Mutational analysis of a nanobody designed against a metallopeptidase domain

The starting design was a 119-residue nanobody (VHH) modelled against a peptidase metallopeptidase domain-containing protein from unclassified Gemmatimonadota. Structures and outcomes alike were computed, so every verdict below rests on a predicted interface and none on an experiment.

Target sequence: MVLLARSEIRRRIRASAGLTYLNDIVAASSDSGLHRWDNRRARPVRVYLTAGTVANFQPAFLDAVRSAFQGWEQAGVPVRFALDADSASAEVRFQWRIQFEGERTGQTDLEWDDDGRLTSGVVTLATFDPKGQPLTPDDLRVMAMHEIGHLIGLDHSHDPGDLMYAAPKVRELSPRDIATAQLLYQLAPGTLRAGG

Starting nanobody: QVQLVESGGGLVQPGGSLRLSCAASGSTRNINTMGWYRQAPGEQRESVASMDRYGQTDYADSVKGRFTISRDNAKNTVALQMNSLKPEDTAVYYCHARRIPFRDPLDYWGQGTQVTVSS

Residues are numbered sequentially along each chain, not by an antibody scheme. The binder's CDR1 lay along target residues D109 to D114. Its CDR2 reached target R104, H150 and H156, while CDR3 covered target A90 to R93 and V122. Each round mutated the baseline, the best design up to that point.

Round 1. R29K+I31T+R53Y+Q56Y altered CDR1 and CDR2. Binder R29 had formed a salt bridge with target D114, I31 had lacked a steady contact, R53 had touched target L110 and W112, and Q56 had rested against target R104 and H156. The variant was a far better predicted binder, and all four mutations entered the baseline. K29 kept the salt bridge, and K29 and T31 paired backbone to backbone with target W112 and L110, respectively. Y53 contacted target S30 and W112, while Y56 hydrogen-bonded to target H146, H156 and the A166 backbone. Although binder N30 and N32 lost bonds, the new pairing and the tyrosines' reach plausibly outweighed this; no mutation can be credited alone.

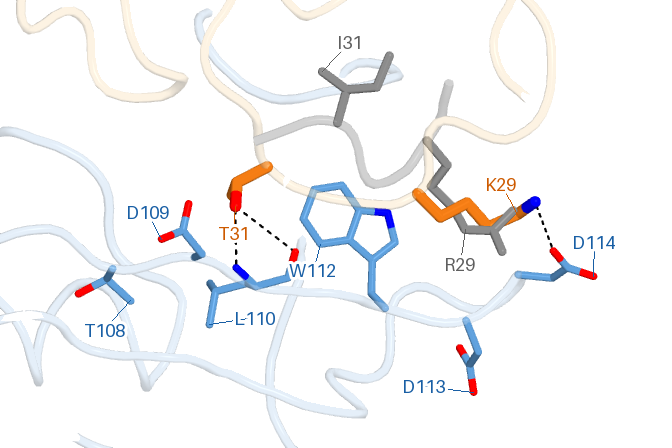
R29K and I31T beside target L110, W112 and D114, with old side chains gray, new ones orange and target residues blue. These views use one predicted model apiece and draw its polar contacts as dashes; the discussion ignores those that don't recur across predictions.

Round 2. N30K+T31M+F102Y replaced binder residues that had touched target E111, L110 and W112, and A90 to R93, respectively. The combination was expected to hurt binding greatly. K30 reached target L110 and W112, but M31 held no steady contact and K29 lost its pairing with target W112. Y102 bonded to the target's S87 and A90 backbones while leaving V92 and R93. The loosening of CDR1 and the shift at 102 could both have contributed.

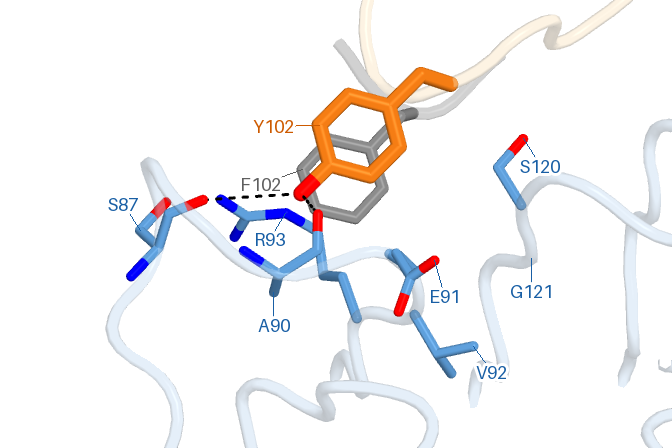
F102Y near target S87, A90 and R93.

Round 3. In N30L+T31S+D52N+F102S, the same three positions changed along with binder D52, the salt-bridge partner of target R104. Predicted binding fell sharply and the pose shifted. L30 had no steady partner, S31 retained only target W112, neutral N52 turned to target T108 and D109, and S102 merely grazed target S120. Serine was probably too small to replace the phenyl ring's packing.

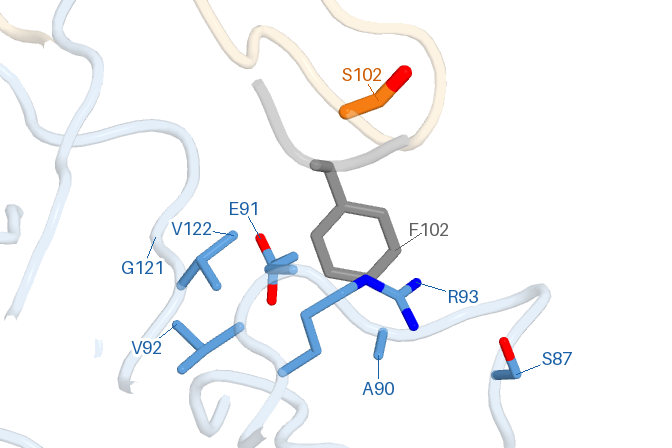
F102S near target A90, V92 and R93.

Round 4. N30L+Y54F+Y56F+P101M spanned all three loops. Binder N30 had touched target E111, Y54 had lain against target H150 and D155, Y56 had bonded to target H146, H156 and A166, and P101 had brushed target R93. This was a much poorer predicted binder, with no reliable pose. Phenylalanine lacks tyrosine's hydroxyl, so lost hydrogen bonding at 56 is one possible cause.

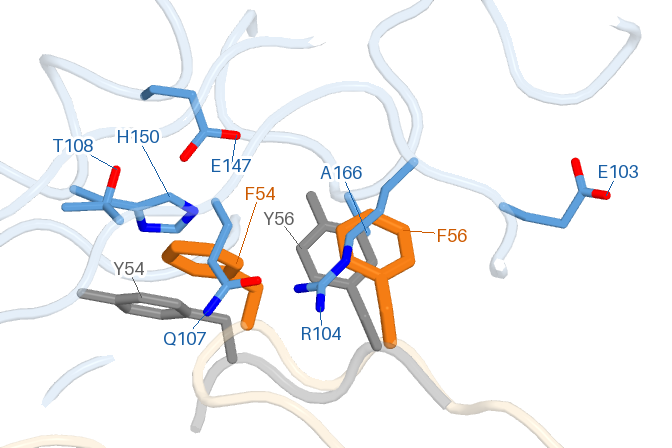
Y54F and Y56F overlaid on the baseline pose, near target R104, H150 and A166.

Round 5. Y53A+R99N+I100L changed the binder's contacts with target S30 and W112 (Y53), its salt bridge to target E111 (R99) and its packing against target D109 and V122 (I100). The mutations were expected to hurt considerably, and the complex could not be modelled with confidence. Losing a ring and a charge together may have removed too much support.

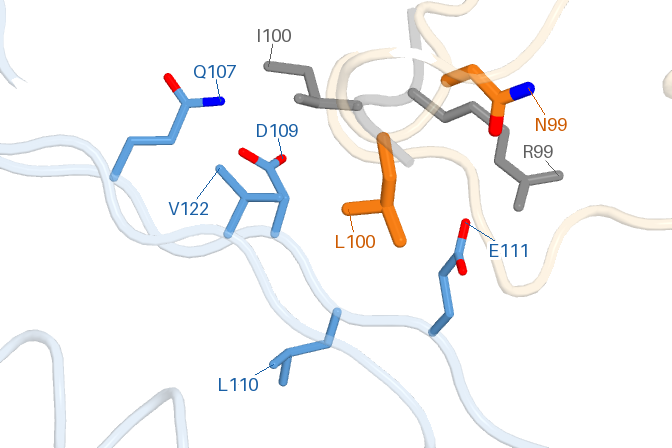
I100L and R99N overlaid on the baseline pose, near target D109, E111 and V122.

Round 6. K29L+T31W+Y56N+F102W substituted the binder residues contacting target D114, L110, H156 and R93, respectively. A far poorer predicted binder resulted, without a dependable placement. Leucine cannot form a salt bridge, and the tryptophans may have been too bulky for their sites.

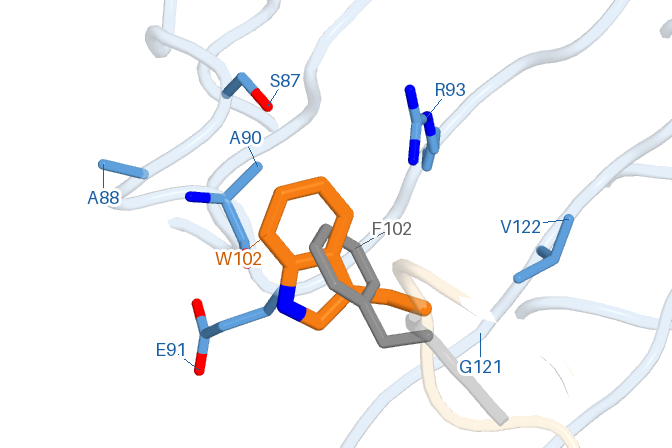
F102W near target A90, R93 and V122.

Round 7. K29Y+T31V+Y56N+I100N revisited the binder's contacts with target D114, L110 and H156, and also changed I100, which had packed against target V122. The set was expected to hurt binding markedly. In an altered pose, Y29 hydrogen-bonded to target D114, V31 had no lasting contact, N56 kept only target R104, and N100 moved to target E111 and S120. Valine resembles threonine in shape but lacks its hydroxyl, suggesting that shape alone might not suffice at 31.

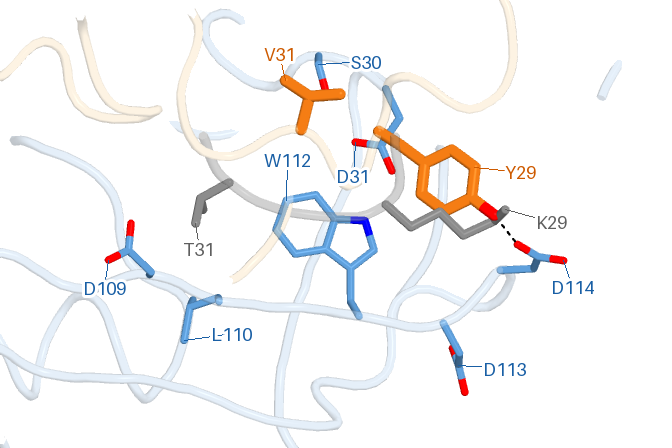
K29Y and T31V beside target L110, W112 and D114.

Round 8. K29H+T31M+Y56V+P101K replaced binder K29 and T31, paired with target W112 and L110, together with Y56 at target H156 and P101, only lightly touching target R93. Predicted binding was much poorer, and no trustworthy pose emerged. Histidine is usually uncharged, and neither methionine nor valine offers a hydroxyl, so several polar contacts were probably forfeited.

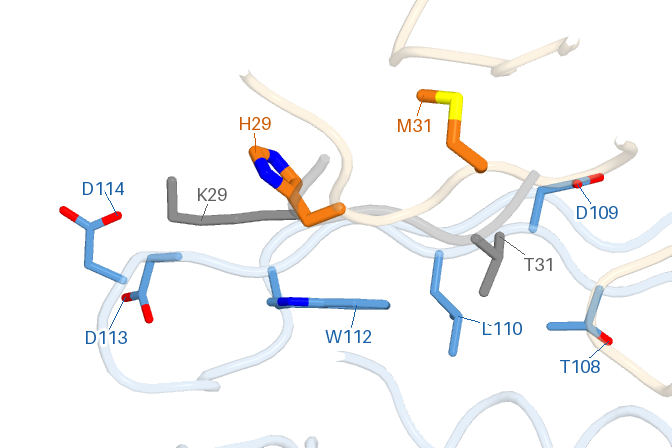
K29H and T31M overlaid on the baseline pose, beside target L110, W112 and D114.

Round 9. D58Y+P101R+P105D concerned the periphery: binder D58 had grazed target E101, P101 had grazed target R93, E111 and V122, and P105 had lacked a steady partner. The variant was a better predicted binder, and all three mutations were carried into the baseline. Y58 packed against target E101, while R101 contacted target E111 and bonded through its backbone to target R93. D105 remained unengaged, but binder R103 gained a hydrogen bond to target S87. Removing an acid near a glutamate and freeing the CDR3 backbone from proline may both have helped.

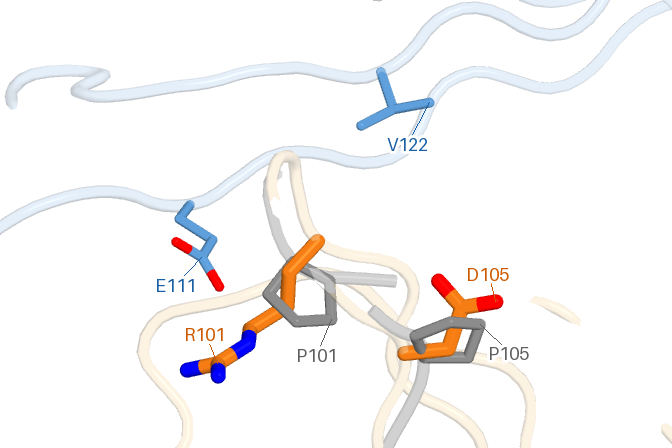
P101R and P105D with target E111 and V122.

Round 10. T31F+Y56W+R103Q changed binder residues that had hydrogen-bonded to target L110, to H156 and A166, and to S87 and A88, respectively. The expected harm to binding was large. F31 and Q103 had no steady contacts, W56 lay against target E103 and R104 instead of reaching H156, and K29 lost its backbone pairing. The larger rings apparently could not reproduce the polar contacts they replaced.

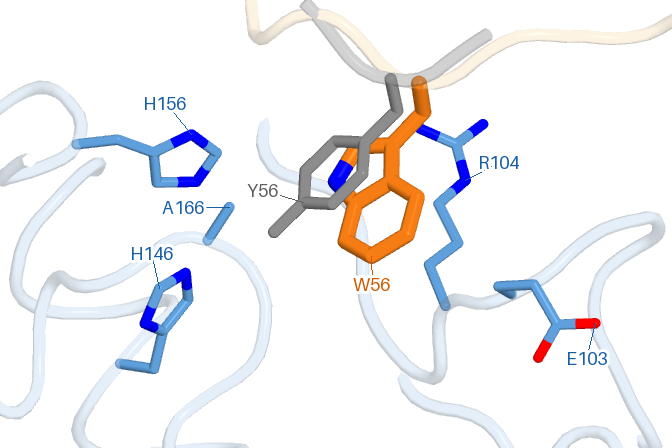
Y56W near target E103, R104 and H156.

Round 11. T31I+D52E+R103S+L106Y affected binder T31 at target L110, D52 at target R104, R103 at target S87 and A88, and the unengaged L106. It gave a far poorer predicted binder whose position was uncertain. Restoring isoleucine at 31 and shortening residue 103 may have weakened both CDR1 and CDR3.

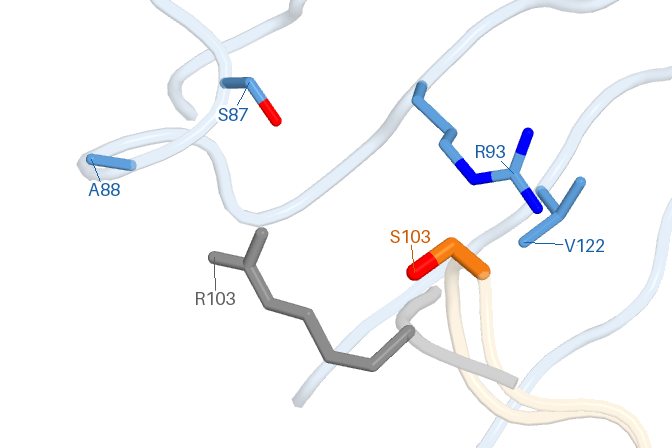
R103S overlaid on the baseline pose, near target S87 and A88.

Round 12. D52E+Y54L+I100K altered binder residues contacting target R104, H150 and D155, and D109 and V122, respectively. These mutations were expected to hurt severely, and no pose was well supported. Glutamate preserved the charge at 52, but its extra length, the missing ring at 54 or a charge beside target V122 could each have interfered.

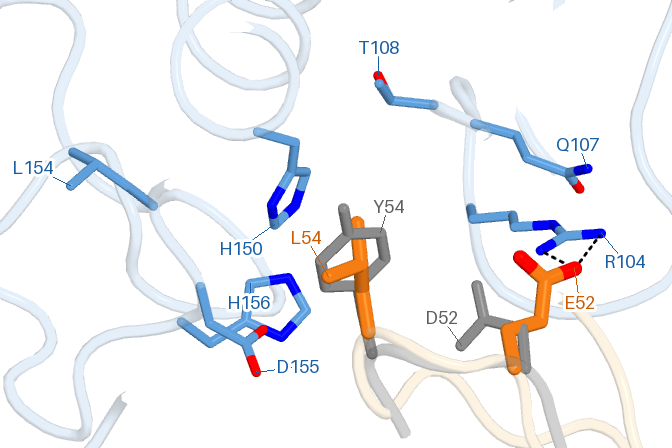
Y54L and D52E near target R104, H150 and D155.

Round 13. N30Q+T33D+F102L changed binder N30 at target E111, T33, which had skimmed target Q107, and F102 at target A90 to R93. Predicted binding was essentially unchanged, and the baseline was retained. Q30 kept the contact with target E111, and L102 preserved most of the packing and the backbone bond to target R93, suggesting that a nonpolar side chain could serve without a ring. D33 bonded to target Q107 but approached the like-charged target D109, perhaps cancelling any gain.

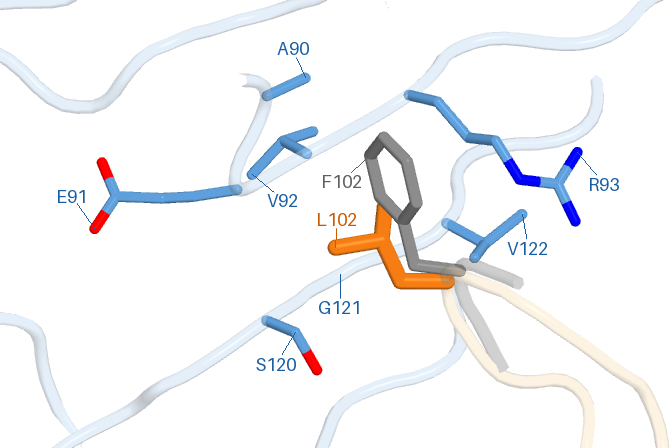
F102L near target E91, V92 and R93.

Round 14. T31N+Y53D+Y54W+Y56E replaced binder T31 at target L110 and the CDR2 tyrosines, which had contacted target S30, W112, H150 and H156. The result was a much poorer predicted binder that could not be placed reliably. Trading rings for acids probably sacrificed packing and added charge to an already acidic interface.

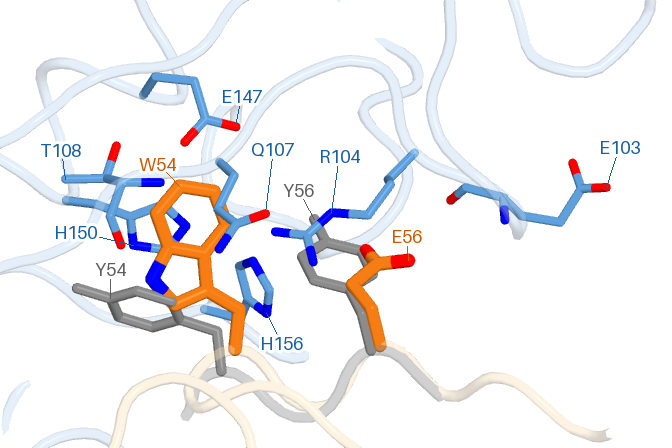
Y54W and Y56E overlaid on the baseline pose, near target R104, H150 and H156.

Round 15. K29R+T31I+Y56Q+R101P restored starting residues at binder positions that had contacted target D114, L110, H156 and R93, respectively. The reversions were expected to hurt substantially. The nanobody moved to another surface, with I31 at target Q70 and Q56 at target R66. The remaining mutations, Y53 among them, seemed insufficient to hold the original site.

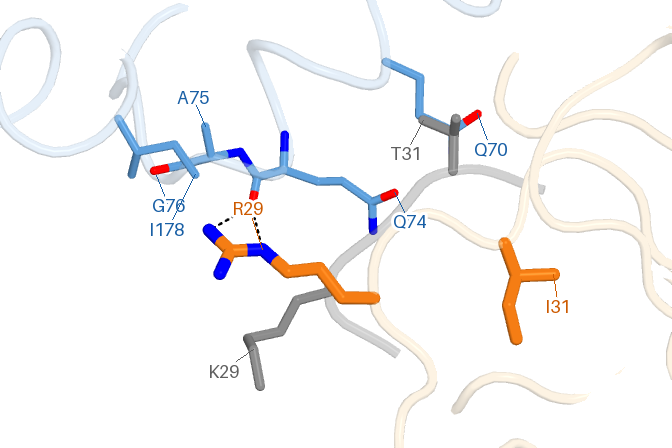
K29R and T31I, with the old binder overlaid on the new pose, near target Q70 and Q74.

Round 16. Y56W+Y58H+F102H exchanged the binder rings lying against target H156, E101 and A90 to R93, respectively. Predicted binding dropped steeply, leaving no credible pose. Aromaticity alone appeared insufficient, possibly because tryptophan lacks the hydroxyl at 56 and histidine is too polar at 102.

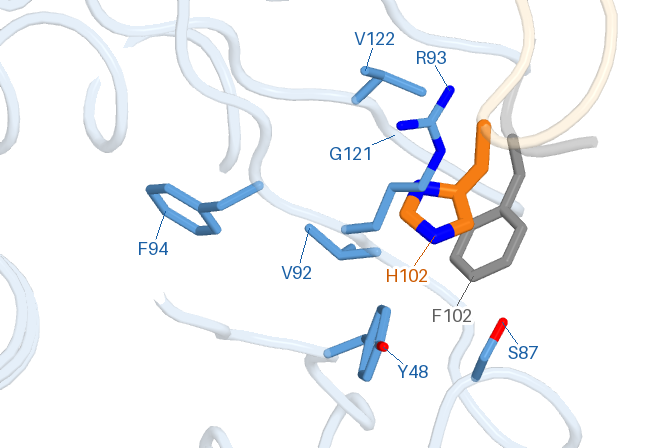
F102H overlaid on the baseline pose, near target V92, R93 and V122.

The best design overall came from round 9 and carried R29K+I31T+R53Y+Q56Y+D58Y+P101R+P105D. It was a far better predicted binder than the start, with a confidently modelled interface.

Final nanobody: QVQLVESGGGLVQPGGSLRLSCAASGSTKNTNTMGWYRQAPGEQRESVASMDYYGYTYYADSVKGRFTISRDNAKNTVALQMNSLKPEDTAVYYCHARRIRFRDDLDYWGQGTQVTVSS

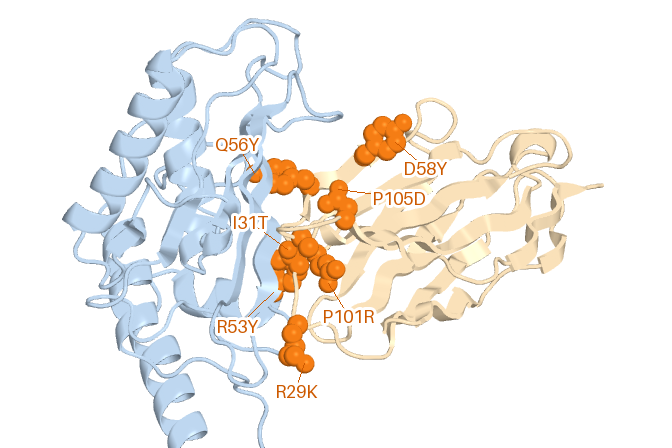
The final complex, with the target pale blue, the binder pale orange and side chains differing from the start as orange spheres.

Because mutations always came in groups, the preferences for single positions remain inferences. The predictions favored a binder that paired with the target's L110 to W112 backbone, using a small hydroxyl-bearing threonine at 31 and a lysine at 29 that also reached target D114. In CDR2 they favored aspartate at 52 opposite target R104 and tyrosines at 53, 54, 56 and 58, with Y56 hydrogen-bonding to target H156 and A166. In CDR3 they favored arginines at 99 and 101 near target E111, another at 103 for target S87 and A88, isoleucine at 100 against target V122, and phenylalanine or leucine at 102. They argued against replacing T31, Y56 or I100, or placing polar or oversized side chains at 102, since every variant that did so was a far poorer predicted binder.